Design review of a minibinder against a Bacteroides ParE-like toxin

The target was a ParE-like toxin of a type II toxin-antitoxin system from Bacteroides.

Target sequence: MMKIAWTIRAQKRVIEILEYSQQEFGNKAADRLARTIEQKTLQLINNPFRGPVELILAKEKQISCRYLLVNPYKIIYYVDEKEETIFIVTLFHTHQHPSKLNREVGL

Starting binder sequence: MTAEEQIEAALRKAGASDKSVKKITKKVMKEYRKAEKEGYVIAEIKIRAKKFKNGDKLFRFIVYLSAIQGGSQIFRFLLFKIRPKKGQ

Modelled complex:
């Protein structure tokens, strides 16, 4: 069955996002965000293609990445069917400029 | 290093007093042991300290836990906001 792996960049981004949320909105809000991220990514195991294709990445990087929304963030992931692995690539704020997303999709 | 040693070292690096290190570590370990039973280990600890004018400190930190379940890498986060009282 599909497996989940997280890139180092995605791990760093989750921590940064949770630190910001904890600082600005308090511990309860940050905890709720963390649990939602956890739950949404785990749902991919049984439904890897549920997220829409991230068209900016498909056009500019020629990579077929998909995303999940955890407002106001996108969780960017890639499905490697050959390796039966879902890679969580990065997370970014939906109001950030698309050029930042291209920099954060690093392999 | 043990989980307890990792937490204590991170707290000392963030400027917690010896008394605060022991007290905060006990609180964190109580929650960590629950996750440990589910197969989680510490992947990273991030701590920020804020110092108030009266000398008190506020510690905000995240204990980033990881496990492998069914071949998948999964994460859990323990989040703490702790302001030790003066003399504690």
């Amino acid at each position: 069955m599909m497996k989940i792996a997280w890139t180092i960049r995605a791990q760093k981004r989750v921590i940064e996002i949770l630190e910001y949320s904890q600082q600005e909105f308090g511990n309860k809000a940050a905890d709720r965000l963390a649990r939602t991220i956890e739950q949404k990514t785990l749902q991919l195991i049984n439904n890897p293609f549920r997220g829409p294709v991230e068209l900016i990445l498909a056009k500019e990087k020629q990579i077929s990445c998909r995303y999940l929304l955890v407002n106001p963030y996108k969780i960017i992931y890639y499905v490697d069917e050959k390796e039966e692995t879902i890679f969580i690539v990065t997370l970014f704020h939906t109001h950030q400029h698309p050029s930042k997303l291209n920099r954060e999709v690093g392999l | 290093m043990t989980a307890e040693e990792q937490i204590e070292a991170a707290l000392r690096k963030a400027g917690a007093s010896d008394k605060s290190v022991k007290k905060i570590t006990k609180k964190v370990m109580k929650e960590y042991r629950k996750a440990e039973k589910e197969g989680y280990v510490i992947a990273e600890i991030k701590i920020r300290a804020k110092k108030f004018k009266n000398g008190d400190k506020l510690f905000r930190f995240i204990v980033y836990l990881s496990a492998i379940q069914g071949g998948s890498q999964i994460f859990r986060f323990l989040l703490f906001k702790i302001r030790p009282k003066k003399g504690q």

All structures and binding outcomes described here came from computational predictions of the complex, and none was measured.

Round 1 made the substitution F77W in the binder's third strand, where the phenylalanine lay against target residues V14, L18 and A34. The variant was predicted to bind far better and became the running best. The tryptophan kept those contacts and also reached the target's W6, I37 and E38. Its larger ring system probably filled a mostly hydrophobic pocket that phenylalanine had only partly occupied.

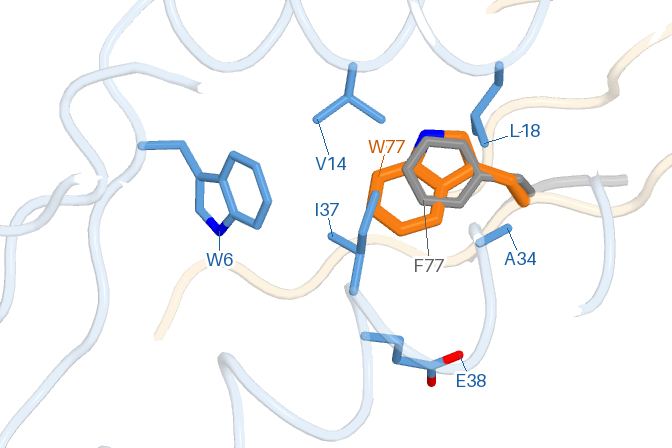
F77W with target residues W6, V14, L18, A34, I37 and E38, showing the old side chain in gray, the new one in orange and the target's residues in blue. These views use one predicted model apiece and draw its polar contacts as dashes; some don't hold up in repeat predictions, and the text doesn't count them.

Round 2 tried K81R farther along the same strand, where the lysine rested on the target's N27. The substitution was predicted to be neutral and was not kept. Arginine touched N27 too, while binder L79 lost its contact with target D31. One long, positively charged side chain apparently served about as well as the other.

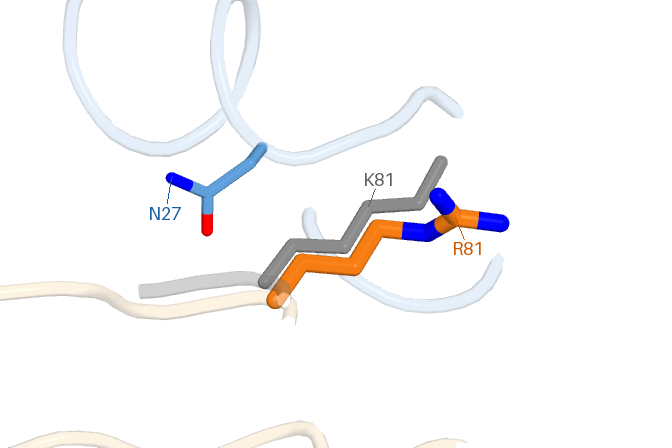
K81R beside target residue N27.

Round 3 introduced S72I in the third strand. The serine had touched the target's I4 and hydrogen bonded to its backbone. This variant was predicted to bind more weakly than the running best, so serine stayed. Isoleucine contacted target I4 and I45 but could not supply the side-chain hydrogen bond. Elsewhere, binder K50 gained a salt bridge to target E19, and binder G71 and W77 gained backbone hydrogen bonds to target I4 and R35, respectively. Against that, binder F61 lost its bond to target Q22, and W77 its contact with target E38. A small hydroxyl side chain may suit the edge of the target's strand better than a branched hydrocarbon, although so many shifts left the cause uncertain.

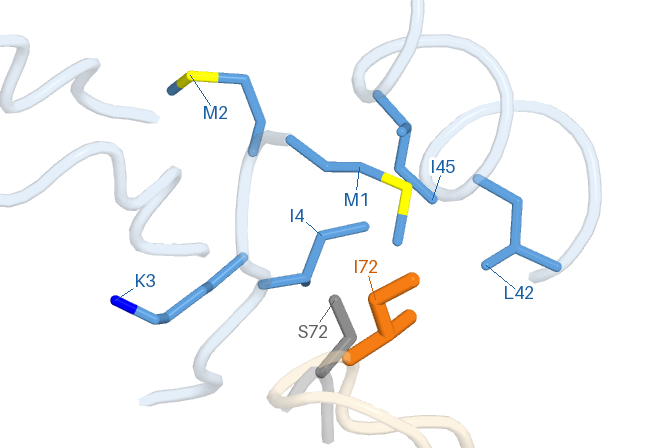
S72I among target residues M1, M2, K3, I4, L42 and I45.

Round 4 tested R60M in the second strand, where the arginine lay against the target's Q22. No appreciable change in affinity was expected, and the running best stood. Methionine touched target Q23 instead. Binder Y64 gained packing and a hydrogen bond with target Q11, and binder L79 lost contact with target D31. The positive charge at position 60 therefore seemed dispensable.

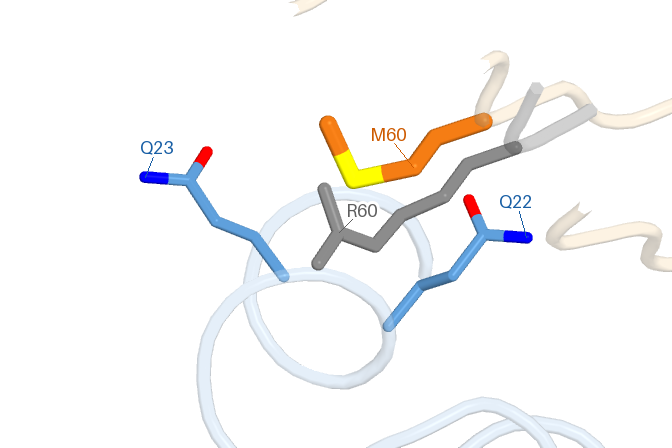
R60M with target residues Q22 and Q23.

Round 5 made L79N in the third strand. The leucine side chain had sat against the target's A30 and D31, and its backbone had hydrogen bonded to target N27. The substitution was predicted to be strongly deleterious and was discarded. Asparagine touched N27 and D31 and hydrogen bonded to D31, but lost the A30 contact and the backbone bond. Binder R76 also lost its salt bridge to target E38, and binder W77 no longer reached target I37, though binder Y64 gained a bond to the backbone of target I15. The new polar contacts were probably a poor exchange for leucine's nonpolar fit against the helix.

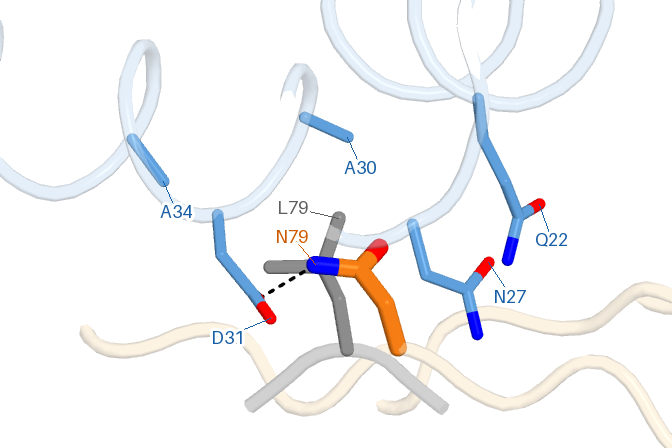
L79N with target residues Q22, N27, A30, D31 and A34.

Round 6 placed K46N in the first strand, where the lysine only grazed the target's I15 and E19. Predicted binding was about the same, and lysine was retained. Asparagine made equally faint contact with both residues, suggesting that this position contributed little with either side chain.

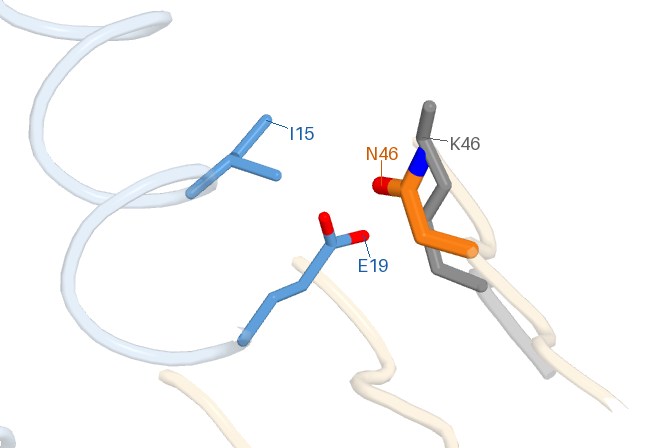
K46N near target residues I15 and E19.

Round 7 tried L79Y, replacing the leucine that covered target A30 and D31 and bonded through its backbone to N27. The variant was predicted to bind far worse than the running best and was set aside. Tyrosine touched N27, A30 and D31 and hydrogen bonded to the backbone of A30, but the bond to N27 disappeared. Binder E44 and Y64 gained interactions with target I15, whereas binder F61, I62 and R76 lost interactions with target Q22, L18 and E38, respectively. The ring may have been too bulky for this site, displacing neighboring parts of the binder's sheet.

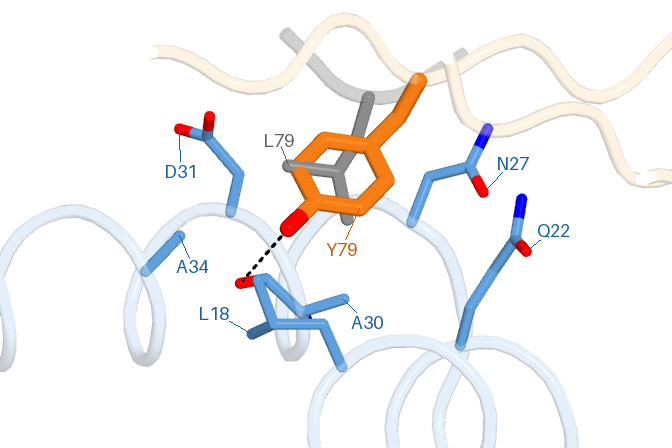
L79Y with target residues L18, Q22, N27, A30, D31 and A34.

Round 8 tested K81Q, changing the lysine that lay on the target's N27. This substitution was expected to enhance affinity, and it joined F77W in the running best. Glutamine also lay on N27, so the contacts did not explain the gain. Since arginine had behaved like lysine, removing the positive charge or shortening the side chain may have helped.

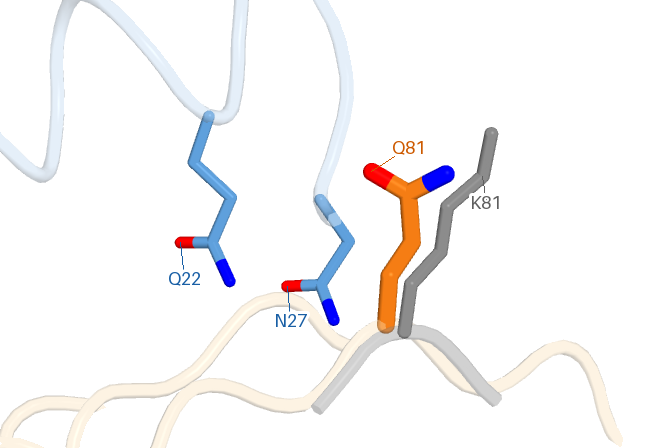
K81Q with target residues Q22 and N27.

Round 9 made R60H. In the running best, the arginine now touched both Q22 and Q23 of the target. The histidine variant was predicted to bind worse and was not carried forward. It kept only the Q22 contact. Its shorter reach may have mattered, but methionine had also touched only part of this pair without a predicted penalty, so the lost contact was an incomplete explanation.

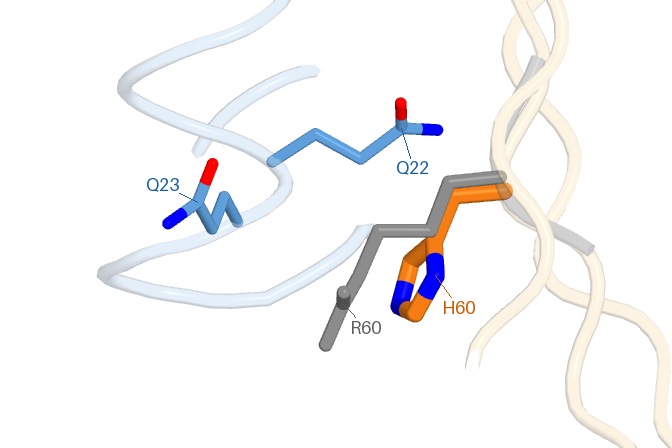
R60H beside target residues Q22 and Q23.

Round 10 introduced R48K in the first strand, where the arginine rested against the target's E19. The variant was predicted to bind about as well as the running best, which stayed unchanged. Lysine formed a salt bridge with E19. Such a pair can add little when the attraction is offset by the cost of drawing both charges away from water, and that may have happened here.

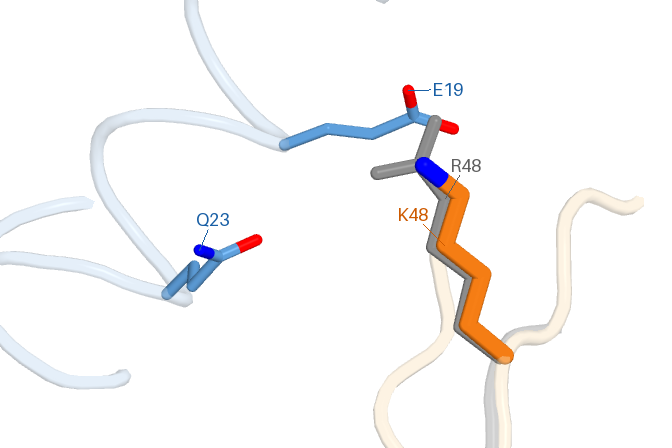
R48K with target residues E19 and Q23.

Round 11 tried Q73Y in the third strand. The glutamine had paired backbone to backbone with target I4, touched target W6 and hydrogen bonded to the W6 backbone. The predicted effect was neutral, and glutamine remained. Tyrosine preserved the backbone pairing with I4 but gave up the interactions with W6. This suggested that the main chain mattered more than the side chain at this position.

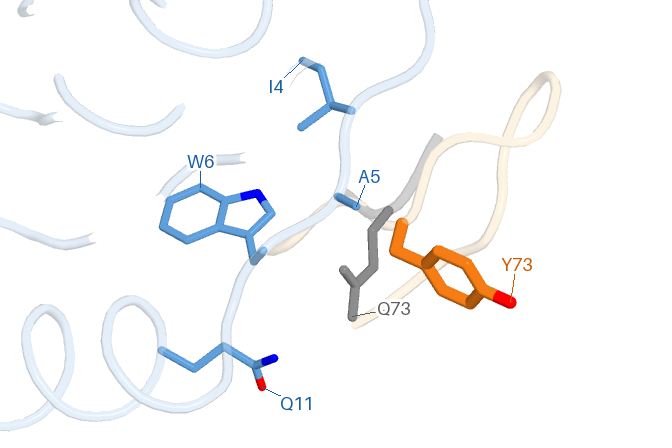
Q73Y with target residues I4, A5, W6 and Q11.

Round 12 applied L79Y to the running best that now carried K81Q, in which the leucine still contacted target A30 and D31 and bonded through its backbone to N27. The substitution was again expected to reduce affinity greatly and was rejected. This time the prediction could not place the binder reliably, so there were no new contacts to interpret. The outcome was consistent with a poor fit for tyrosine in either background.

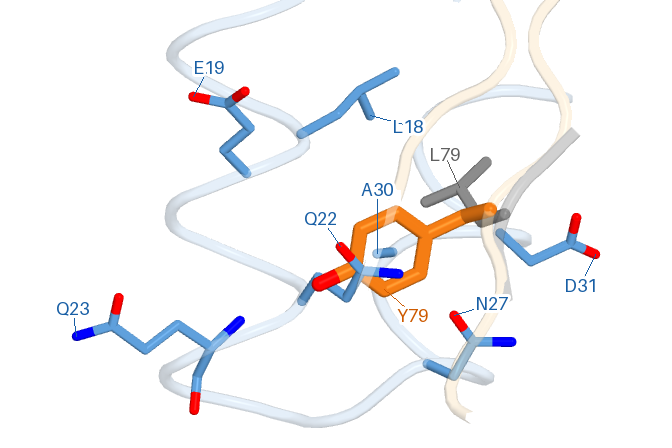
The L79Y variant superposed on the earlier design's pose, with target residues L18, E19, Q22, Q23, N27, A30 and D31.

Round 13 made F61Y in the second strand, where the phenylalanine's backbone hydrogen bonded to the target's Q22. Weaker binding was predicted, and phenylalanine was kept. Tyrosine made the same bond, leaving the loss unexplained by interface contacts. The added hydroxyl might have been awkward to accommodate within the binder itself.

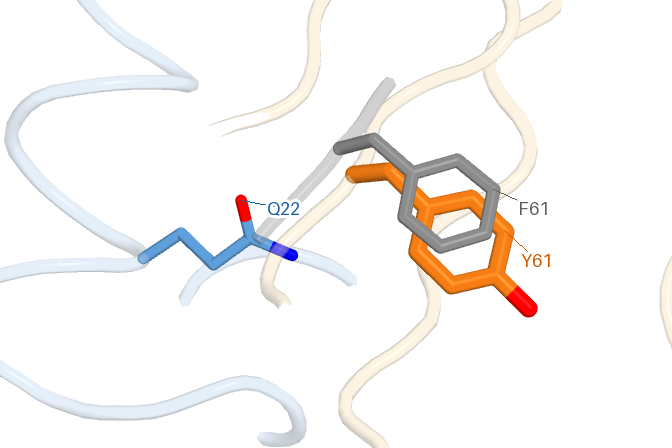
F61Y beside target residue Q22.

Round 14 tested Y64Q, also in the second strand. The tyrosine had hydrogen bonded to the target's Q11 and leaned on its I15. The variant was predicted to bind more tightly and became the running best. Glutamine kept the I15 contact without the Q11 bond, while binder E44 gained contact with target I15 and binder K46 with target E19. A slimmer, more flexible side chain may have let the first strand settle closer to the target's helix.

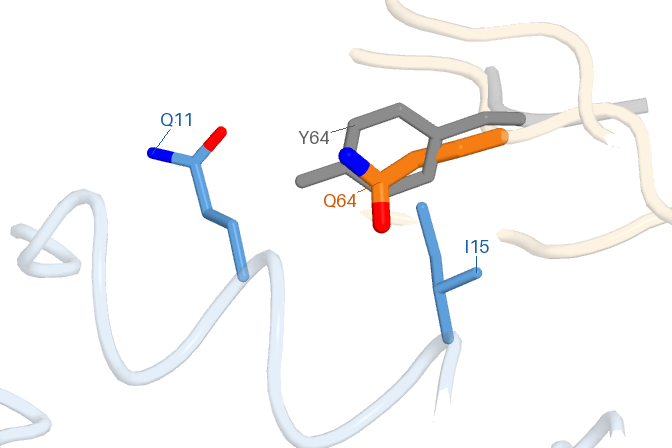
Y64Q with target residues Q11 and I15.

Round 15 tried R60Y, replacing the arginine that lay against target Q22 and Q23. Affinity was expected to stay about level, so the substitution was not adopted. Tyrosine touched Q22 alone, and binder R48 gained a hydrogen bond to Q23. That bond may have compensated for the lost contact, which could explain why tyrosine was tolerated where histidine was not, although the two were tested in different backgrounds.

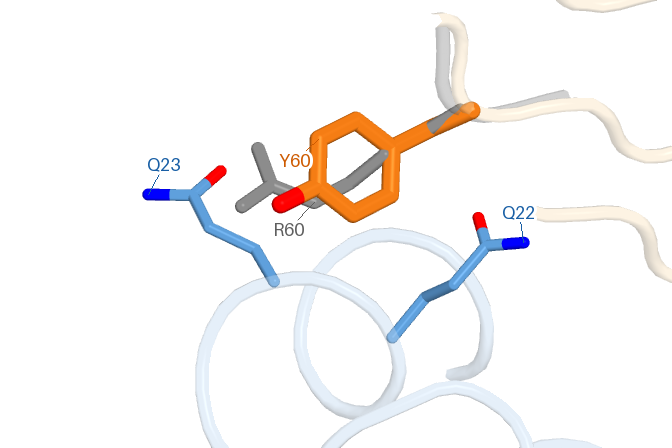
R60Y with target residues Q22 and Q23.

Round 16 introduced R48N, at a point when the arginine made only glancing contact with the target's E19. It was predicted to be neutral, and the running best was retained. Asparagine hydrogen bonded to E19, but as with lysine, a polar interaction from this position appeared to add little.

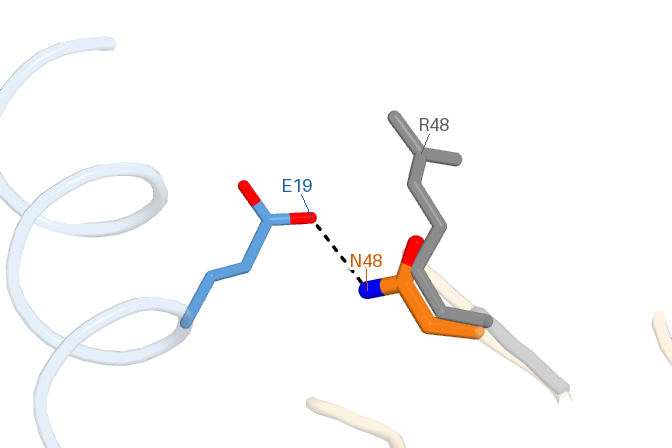
R48N beside target residue E19.

The best design overall came from round 14 and carried F77W, K81Q and Y64Q. It was predicted to bind far better than the starting design, and its interface was modelled with confidence.

Final binder sequence: MTAEEQIEAALRKAGASDKSVKKITKKVMKEYRKAEKEGYVIAEIKIRAKKFKNGDKLFRFIVQLSAIQGGSQIFRWLLFQIRPKKGQ

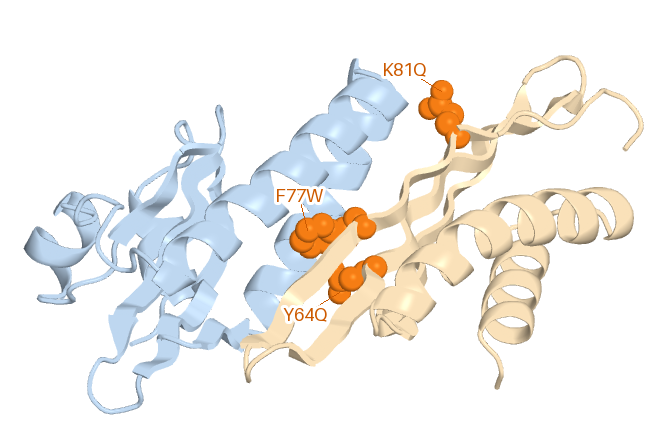
The whole final complex, with the target in pale blue, the binder in pale orange and the side chains that differ from the start as orange spheres.

Taken together, the predictions favored a binder whose third strand carried the interface, above all through positions 77 and 79. Position 77 did best with tryptophan, whose broad ring system reached the pocket lined by target W6, V14, L18, A34, I37 and E38. Position 79 favored leucine, a medium-sized nonpolar side chain against target A30 and D31, with its backbone bonded to N27. Toward the strand's start, the predictions favored a small hydrogen-bonding serine at 72, and position 73 accepted glutamine or tyrosine with its backbone paired to target I4. In the final model, binder I74 also lay on target L42, binder F75 on target W6 and Q11, and binder R76 formed a salt bridge with target E38, but those positions were never varied.

Around that core, the predictions preferred uncharged glutamine to lysine or arginine at binder position 81, glutamine to tyrosine at 64, and phenylalanine to tyrosine at 61. Binder positions 46 and 48 tolerated the substitutions tried, and new polar bonds from 48 to target E19 brought no predicted benefit. Position 60 accepted arginine, methionine or tyrosine. The predictions argued against histidine at 60, tyrosine at 61 and isoleucine at 72, and most strongly against polar asparagine or bulky tyrosine at 79.